The target was the archaeal small ribosomal subunit protein eS17, whose residues carry no prefix: MGSIRPFNVKRTAEEIAEKYPSLFTEKFEENKRKLEKMMPDVSKRTINIISGYLTRYVVKKKEKAEREIEENAAS

The starting antibody Fv, numbered sequentially along its heavy (H:) and light (L:) chains, was: VH: EVKLEESGGGLVQPGGSMKLSCATSGFTLGDTLMDWVRQSPEKGLEWVAEIMNVDDDIATYYAESVKGRFTISRDDSKRRVYLQMNTLRAEDTGIYYCTGSYESPSALQYWGQGTLVTVSA VL: DVVMTQTPLSLPVSLGNQASISCRSSQSLSLIARFRTSHWYLQKPGQSPKLLIYKASNRFSGVPDRFSGSGSGTDFTLKISRVEAEDLGVYFCSQKFLLETTFGSGTKLEIK

Backbone model:
């Protein structure tokens, strides 16, 4: 019998954000409502957790991109 | 009663443009997911585009084969969904269905009768 | 990304007999594949498709109870316990992968 892979909410959120790079924003409530429509059978608790990680991931990517633009312009 | 009626199909040359319209009634358009699906003998049923409204934020998504050429849109006050098709190719020929889902967002619950689009020289 | 393989492509059946149609979607290494949903549609001659079964096993409104769906993951089955003349047409499976819908090639249900 093979191993059962545990549900990794953080990696799942990152995969969703990467699959739909233009769909999500920096606003938690907007992302949550979009995820509710995309995954209608997932519990509200799980949606909240995914939305939190997804929103933080989107913010981190935006901040990283902004830092790189500023560093390139300064050099 | 939910009713979807497509219009705007016809004959068009390759490279041309055409805009399809879908009149909706019997449900509130604002909270629904709306799709276009096309059908041809060669490819069968093929999903084309989806539009959803989330608290007045409009989100759209397209099949790779039409991305950049087709635009799905909606006008809730007129209860209509549209598909603007540009740079048409012979492969775009088919019957275009407007579909909607309200109670089961993952399924295509309601289908119109379809409108024929023929792309031919 | 998702490939739907539907079998058989043609299914001749005698009235009153059981019919069974299978659908298999391609495997995915994606973590979000667990959220895929599967559906069945019937297109009668000269008509548009109509939803029969949503989320693998739920009958849509007005669908007779001789239709039943089963399966999970990549394998799904539609059964018709006693085929009637009004059941003739082409059956399509589909799967929605978050925002993307893919259809099977269709199974034409015919009388013997």
């Amino acid at each position: 019998m093979g191993s059962i892979r545990p549900f990794n909410v953080k990696r799942t959120a990152e995969e969703i954000a990467e699959k739909y790079p233009s769909l999500f924003t920096e606003k938690f409530e907007e992302n949550k409502r979009k995820l509710e429509k995309m995954m209608p059978d997932v519990s509200k608790r799980t949606i909240n957790i995914i939305s939190g990680y997804l929103t933080r991931y989107v913010v981190k990517k935006k901040e990283k991109a902004e830092r790189e633009i500023e560093e390139n312009a300064a050099s | 009663e939910v009713k979807l009626e497509e219009s705007g199909g016809g004959l068009v040359q390759p490279g041309g443009s055409m805009k399809l319209s879908c009149a909706t009634s019997g449900f509130t358009l604002g909270d629904t997911l709306m799709d276009w699906v096309r059908q041809s003998p060669e490819k069968g049923l093929e999903w084309v585009a989806e539009i959803m409204n989330v608290d007045d934020d409009i989100a759209t998504y397209y099949a790779e084969s039409v991305k950049g050429r087709f635009t799905i849109s909606r006008d809730d006050s007129k209860r209509r969904v549209y598909l603007q098709m540009n740079t048409l190719r012979a492969e775009d020929t088919g019957i275009y269905y407007c579909t909607g889902s309200y109670e089961s967002p993952s399924a295509l619950q309601y289908w119109g009768q379809g409108t024929l689009v023929t792309v031919s020289a | 990304d998702v490939v739907m393989t539907q079998t058989p492509l043609s299914l001749p059946v005698s009235l009153g007999n059981q019919a069974s149609i299978s659908c298999r979607s391609s495997q995915s290494l994606s973590l979000i594949a667990r959220f895929r949903t599967s559906h069945w549609y019937l297109q009668k001659p000269g008509q548009s498709p109509k939803l029969l079964i949503y989320k693998a096993s739920n009958r849509f409104s007005g669908v007779p109870d001789r239709f039943s769906g089963s399966g999970s993951g990549t394998d799904f089955t539609l059964k018709i316990s006693r085929v009637e003349a009004e059941d003739l047409g082409v059956y399509f499976c589909s799967q929605k992968f978050l925002l993307e819908t893919t259809f099977g090639s269709g199974t034409k249900l015919e009388i013997k």

All structures and effects reported here were predicted by a structural model and have not been verified by measurement.

The predicted affinity of the L:F35Y/L:K55R mutant was seemingly about the same as that of the starting design, which remained the parent sequence. In CDR-L1, tyrosine kept the phenylalanine's contacts with T12, M39 and V42 but lost F7. In CDR-L2, arginine still lay against D41, though without the lysine's salt bridge. Both mutations conserved the character of the side chain, which may explain why the pair was tolerated.

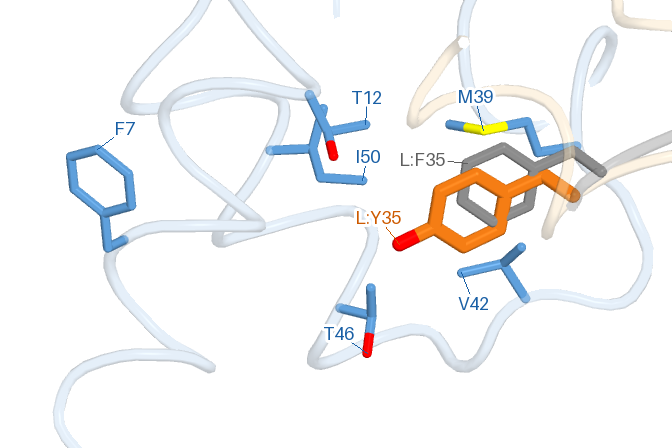
L:F35Y is shown near F7, T12, M39 and V42, with the old side chain gray, the new one orange and target residues blue. In every panel, a dashed line is a polar contact in that particular model; the text goes by what most predictions agree on, which may be fewer bonds.

Per the model, binding after H:V54L/L:L98M moved downward relative to the parent sequence, and neither mutation was kept. The leucine in CDR-H2 retained K34 and K37 while exchanging R33 for L23. The methionine in CDR-L3 held Y20 and reached I16, but left M38 and M39. Poorer coverage of these nonpolar target residues may have contributed, although the decline could not be assigned to either mutation alone.

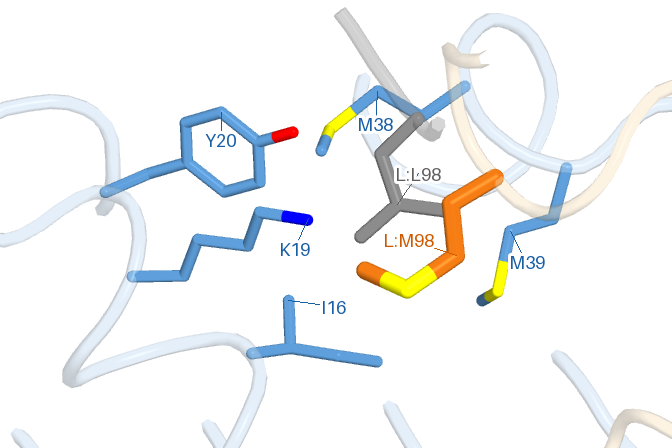
L:L98M is shown among target residues I16, Y20, M38 and M39.

Judged against the parent sequence, H:V54W/H:P105E conferred greatly diminished predicted binding and was discarded. Tryptophan met K34 and M38, where valine had met R33, K34 and K37, and the glutamate in CDR-H3 lost the proline's contact with P40. The binder shifted, separating H:M52 from K37 and breaking the salt bridge between H:D57 and K34. The indole may have been too bulky, or the carboxylate a poor partner for the nonpolar ring of P40.

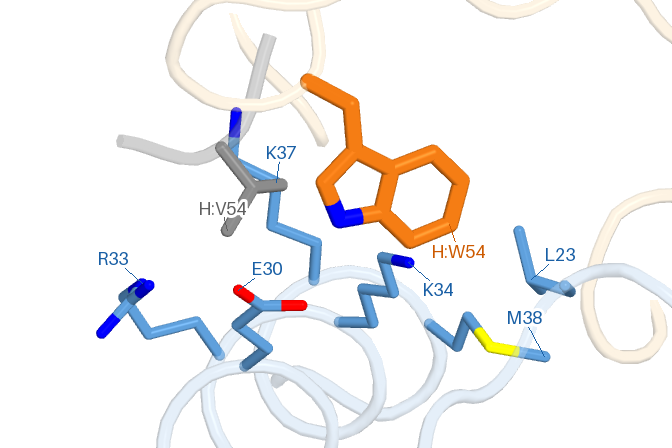
H:V54W is shown beside target residues R33, K34, K37 and M38.

When the binder underwent H:D31L/H:D57A/L:R34M/L:K55T, its complex was predicted to form far less readily, so the parent sequence stood. The backbone hydrogen bond between H:D31 and K37 disappeared, as did the contact of L:R34 with F7. Salt bridges from H:D57 to K34 and from L:K55 to D41 were also lost. Removing complementary charges from both chains at once plausibly cost more than a new backbone hydrogen bond between H:N53 and K37 returned.

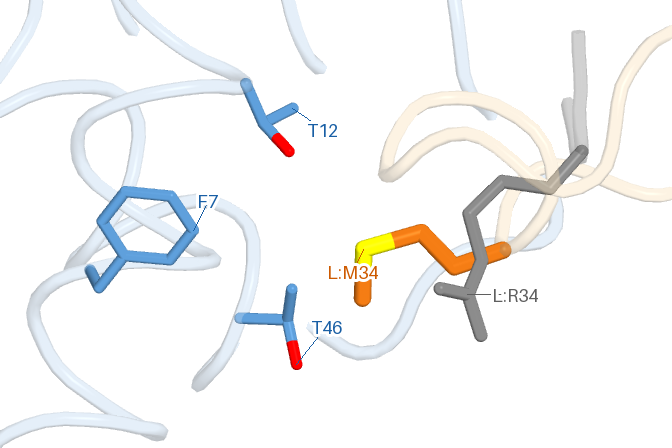
L:R34M is shown with target residues F7, T12 and T46.

The H:D57Q/L:L31P mutant's modelled engagement with the target remained roughly steady, leaving the parent sequence in place. H:D57 had paired with K34 while lying close to the like-charged E30; neutral glutamine hydrogen-bonded to both, perhaps giving up an attraction and a repulsion together. Proline, which lacks an amide hydrogen, lost the backbone hydrogen bond to E15 but rested against R11, T12 and E15.

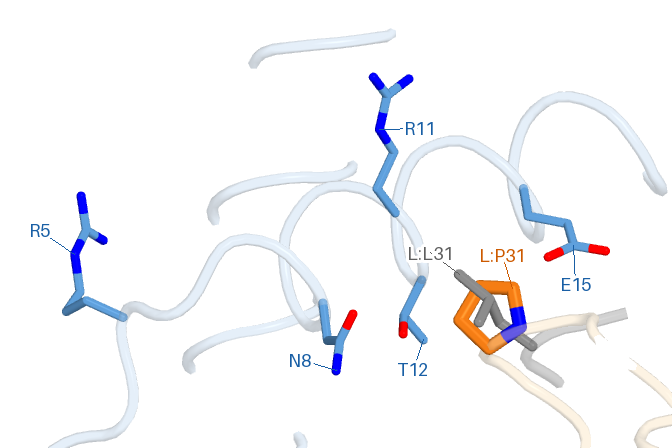
L:L31P is shown alongside target residues R11, T12 and E15.

For H:M52I/L:R34I, predicted affinity appeared far lower than that of the parent sequence, and the mutant was dropped. H:I52 still touched K37, as methionine had, whereas L:I34 lost the arginine's contact with F7. Nearby, L:S30 and L:L31 no longer hydrogen-bonded to E15, and L:L31 left R11. This wider loosening of CDR-L1 may have outweighed the new contacts of H:S106 with P40 and D41.

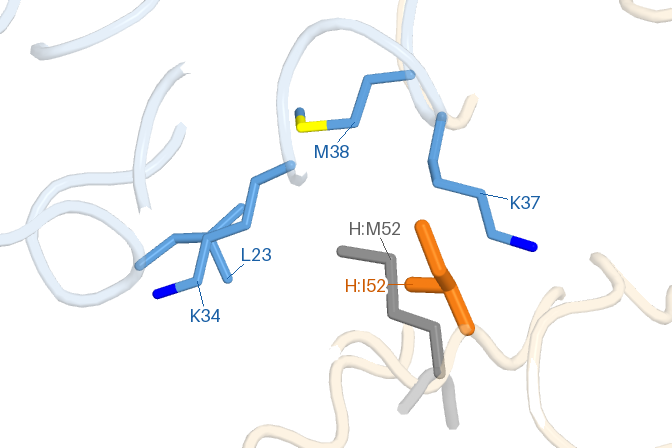
H:M52I is shown near target residues L23, K34, K37 and M38.

According to the model, L:S30G/L:R34Y/L:F97H/L:L98M moved binding downward, and the parent sequence was retained. Glycine lost the serine's hydrogen bond to E15, tyrosine left F7, and histidine gave up the phenylalanine's contact with K19. The backbone hydrogen bond between L:L99 and Y20 also vanished. L:M98, however, kept Y20, M38 and M39 and added I16, suggesting that the cost lay more with the accompanying mutations.

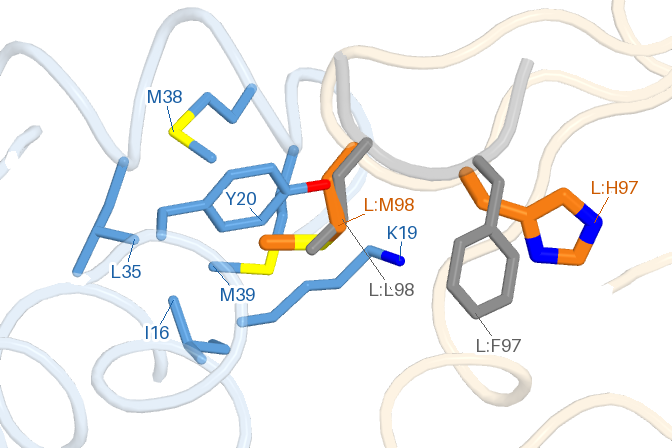
L:L98M and L:F97H are shown with target residues I16, K19, Y20, M38 and M39.

Compared with the parent sequence, H:D31G/L:I32Y/L:T37H/L:L99G conferred essentially no change in predicted binding and was not adopted. H:G31 lost the backbone hydrogen bond to K37, and L:H37 lost the threonine's marginal contact with D41. L:Y32 only brushed R11 and T12, whereas isoleucine had lain against E15 and I16. L:G99 gave up M38 and the hydrogen bond to Y20. The binder shifted, bringing H:V54 against L23 and M38 and H:D57 against L23, which may have compensated.

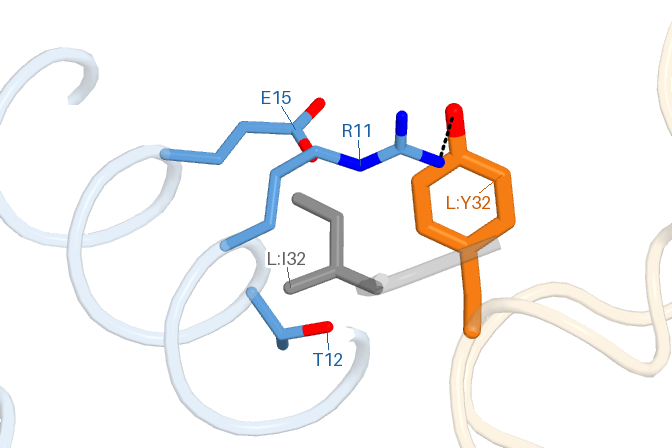
L:I32Y is shown near target residues R11, T12 and E15, with the old binder laid onto the new pose.

With L:L98F/L:E100K, the complex was expected to form far less readily, and both mutations were rejected. In the parent sequence, L:L98 sat against Y20, M38 and M39, and L:E100 formed a salt bridge with K19. The mutant could not be placed reliably on the target, so its contacts were unknown. The charge reversal would presumably have repelled K19, and a rigid phenyl ring may have crowded the leucine's site.

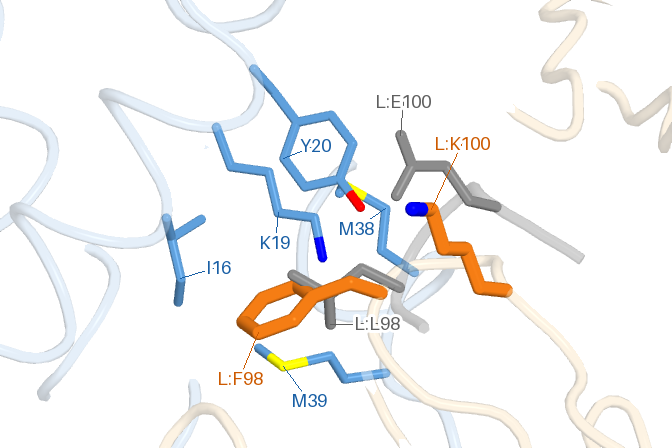
L:L98F and L:E100K are shown beside target residues K19, Y20, M38 and M39.

The H:D31N/L:R34F/L:L98H/L:E100N mutant's computed engagement faded sharply, and the parent sequence was kept. No dependable binding geometry emerged to show what became of the contacts of H:D31 with K37 or L:R34 with F7. Asparagine at L:100 could not supply a salt bridge to K19, and histidine at L:98 would have brought a polar ring into a largely nonpolar patch. Either might have contributed.

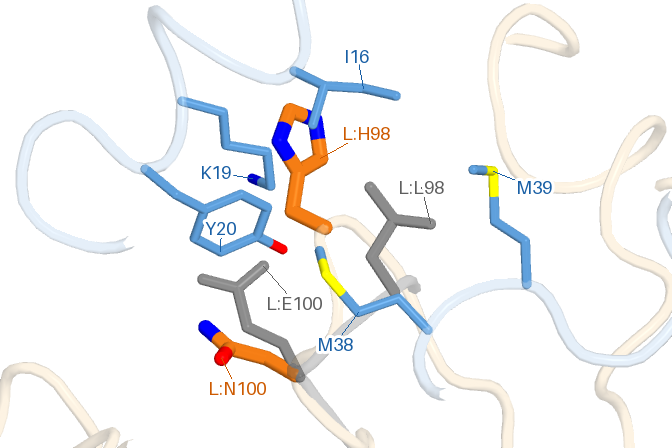
L:L98H and L:E100N are laid onto the earlier design's pose near target residues K19, Y20, M38 and M39.

Seemingly, the L:F35Y/L:L98I mutant's predicted affinity was far lower than that of the parent sequence, so it was set aside. Both original residues had touched M39, and the mutant had no well-defined position on the target. Because L:F35Y had been tolerated alongside L:K55R, suspicion fell on L:L98I. Isoleucine matches leucine in size but branches nearer the backbone, so shape may have mattered here as well as hydrophobicity.

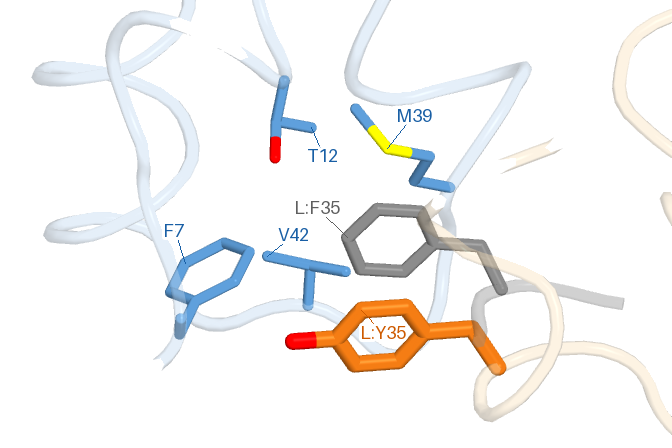
L:F35Y is laid onto the earlier design's pose beside target residues F7, T12, M39 and V42.

Per the model, binding after H:S106N/L:L99M moved upward, and this mutant became the parent sequence. In CDR-H3, serine had made no lasting contact, whereas the longer asparagine reached P40 in a target loop. Methionine preserved the leucine's contacts with Y20 and M38 and the backbone hydrogen bond to Y20, while H:N53 gained a backbone hydrogen bond to K37. Added coverage of P40 or a closer fit of the flexible methionine could have explained the gain, but the two were not separated.

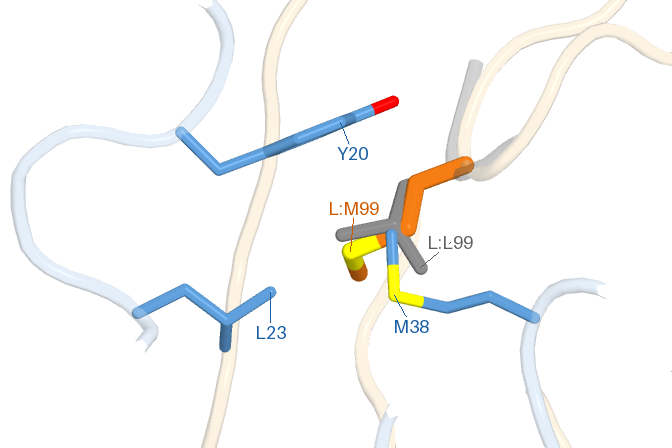
L:L99M is shown with target residues Y20, L23 and M38.

Judged against the new parent sequence, H:M52E/L:I32K/L:L98F/L:M99Q conferred much weaker predicted binding and was not carried forward. H:M52 had touched L23, K37 and M38, L:I32 had lain against I16, and L:L98 and L:M99 had together covered Y20, M38 and M39. The model found no trustworthy arrangement for the mutant. Burying charged or polar groups against these mostly nonpolar surfaces was probably costly, and phenylalanine at L:98 may again have fitted poorly.

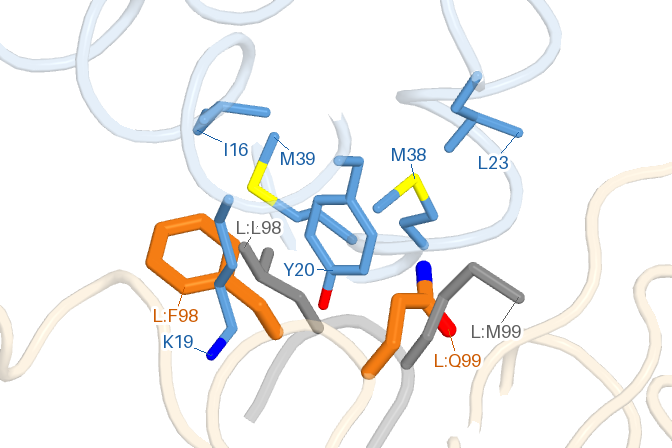
L:L98F and L:M99Q are laid onto the earlier design's pose among target residues Y20, L23, M38 and M39.

When the binder underwent H:A59L/L:R34Y/L:F35Y/L:T37R, its complex was predicted to form about as readily, and the parent sequence stayed unchanged. H:L59 kept the alanine's contact with L23 and added K34, while L:R37, like threonine, only grazed D41. Both tyrosines lost F7; L:Y35 also left I50 but retained M39 and V42 and gained T12 and T46. Contact with F7 therefore seemed dispensable, at least when other packing replaced it.

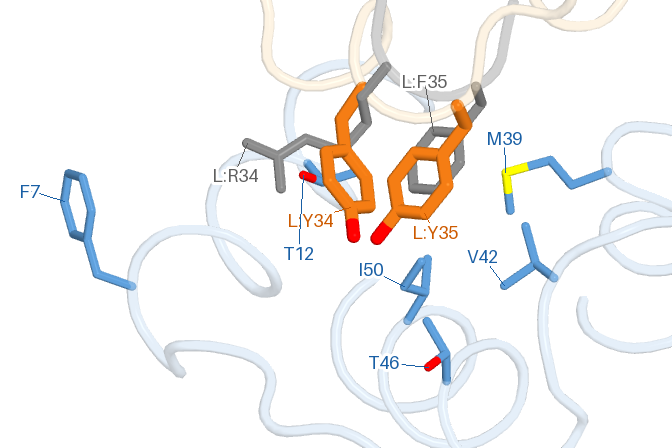
L:F35Y and L:R34Y are shown near target residues F7, T12, M39, V42 and T46.

The H:M52Y/L:L98F mutant's modelled engagement fell steeply below that of the parent sequence, which was retained. Aromatic rings replaced the methionine beside L23, K37 and M38 and the leucine beside Y20 and M39, and no reliable complex was obtained. Every mutant carrying L:L98F had behaved this way, consistent with limited room at L:98, although the tyrosine could also have contributed.

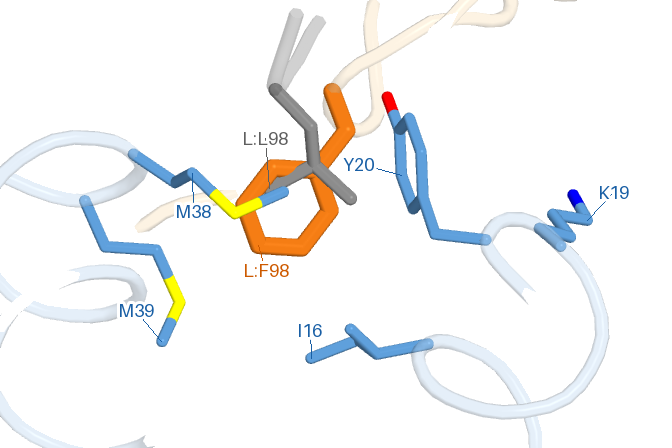
L:L98F is shown among target residues I16, Y20, M38 and M39.

The computed affinity of H:L33K/L:R34Y/L:F97L/L:L98A appeared far lower than that of the parent sequence, and the mutant was abandoned. Its placement was too uncertain for new contacts to be read. H:L33 had touched K37, so lysine there may have introduced repulsion, while leucine at L:97 removed the ring that had lain along K19. Alanine at L:98 was probably too short to reach Y20 and M39. L:R34Y, tolerated earlier, was a less likely cause.

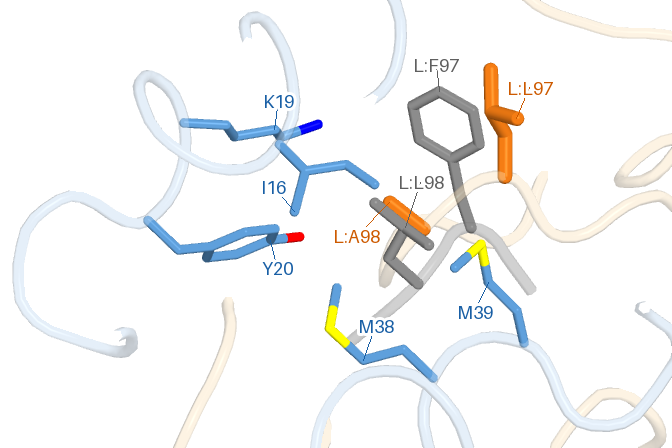
L:L98A and L:F97L are laid onto the earlier design's pose near target residues I16, K19, Y20 and M39.

In the model, L:L31G/L:F97S/L:L98Y/L:M99W moved binding far downward, and the parent sequence again stood. No credible binding mode was found, leaving only the old contacts as a guide. Glycine and serine removed side chains that had rested against R11 and T12 and against K19, respectively. Tyrosine and tryptophan at adjacent positions may meanwhile have overfilled the space beside Y20, M38 and M39.

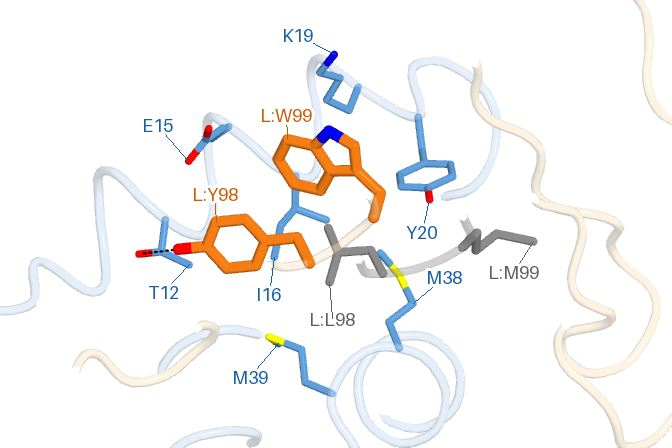
L:L98Y and L:M99W are laid onto the earlier design's pose beside target residues I16, Y20, M38 and M39.

Judged against the parent sequence, H:N53D/H:E103I/L:L31P/L:L98M conferred improved predicted binding, and all four mutations were kept. L:M98 spanned I16, Y20, M38 and M39, where leucine had reached only Y20 and M39, and the neighbouring L:F97 gained I16. H:I103 offered P40 a nonpolar partner in place of glutamate. H:D53 lost the backbone hydrogen bond to K37, and L:P31 lost that to E15 while staying against R11 and T12. Broader hydrophobic packing plausibly outweighed these losses. Since L:L98M had also appeared in two mutants predicted to bind more weakly, and L:L31P in a neutral one, only the combination could be credited.

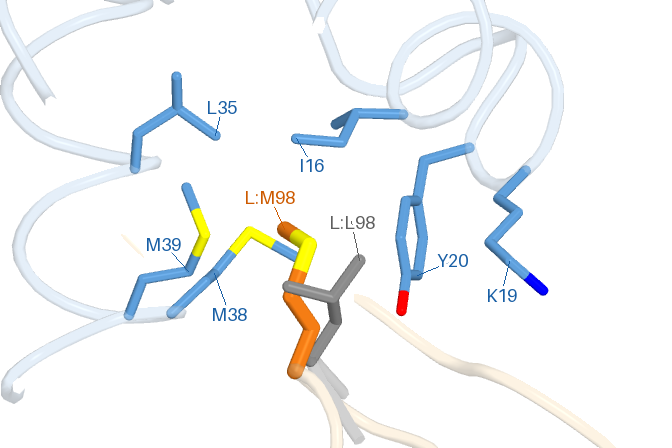
L:L98M is shown with target residues I16, Y20, L35, M38 and M39.

The best design overall carried H:N53D/H:E103I/H:S106N/L:L31P/L:L98M/L:L99M and was predicted to bind far better than the starting design. Its sequence was: VH: EVKLEESGGGLVQPGGSMKLSCATSGFTLGDTLMDWVRQSPEKGLEWVAEIMDVDDDIATYYAESVKGRFTISRDDSKRRVYLQMNTLRAEDTGIYYCTGSYISPNALQYWGQGTLVTVSA VL: DVVMTQTPLSLPVSLGNQASISCRSSQSLSPIARFRTSHWYLQKPGQSPKLLIYKASNRFSGVPDRFSGSGSGTDFTLKISRVEAEDLGVYFCSQKFMMETTFGSGTKLEIK

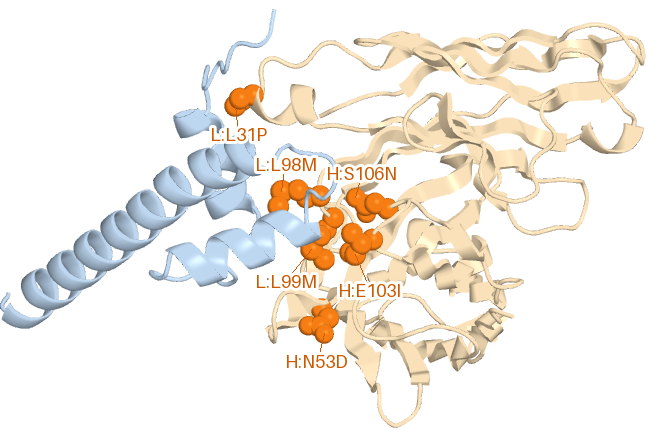
The final complex is shown with the target pale blue, the binder pale orange and side chains that differ from the start as orange spheres.

Taken together, the predictions favored a binder that covered the target's I16, Y20, M38 and M39 with flexible, nonpolar side chains. In the confidently modelled final interface, L:M98 and L:M99 filled this role beside the aromatic L:F97. Further nonpolar contacts came from H:M52 and H:V54 at M38, L:P31 and L:I32 along the helix bearing T12, and L:F35 at V42, T46 and I50. The uncharged H:I103 and H:N106 covered P40. Around this packing, complementary charges paired H:D55 with R33, H:D57 with K34, L:K55 with D41 and L:E100 with K19, while L:S30 hydrogen-bonded to E15.

Position L:98 appeared the least forgiving: every mutant with an aromatic residue, histidine, isoleucine or alanine there fared far worse, although each also carried other mutations. Tyrosine at L:34 or L:35 and glutamine at H:57 could be accommodated. The predictions thus favored leucine or methionine at L:98, methionine at H:52, phenylalanine at L:97 and glutamate at L:100. They disfavored combinations that crowded or hollowed out the nonpolar centre, placed charge against it, or removed several surrounding salt bridges at once.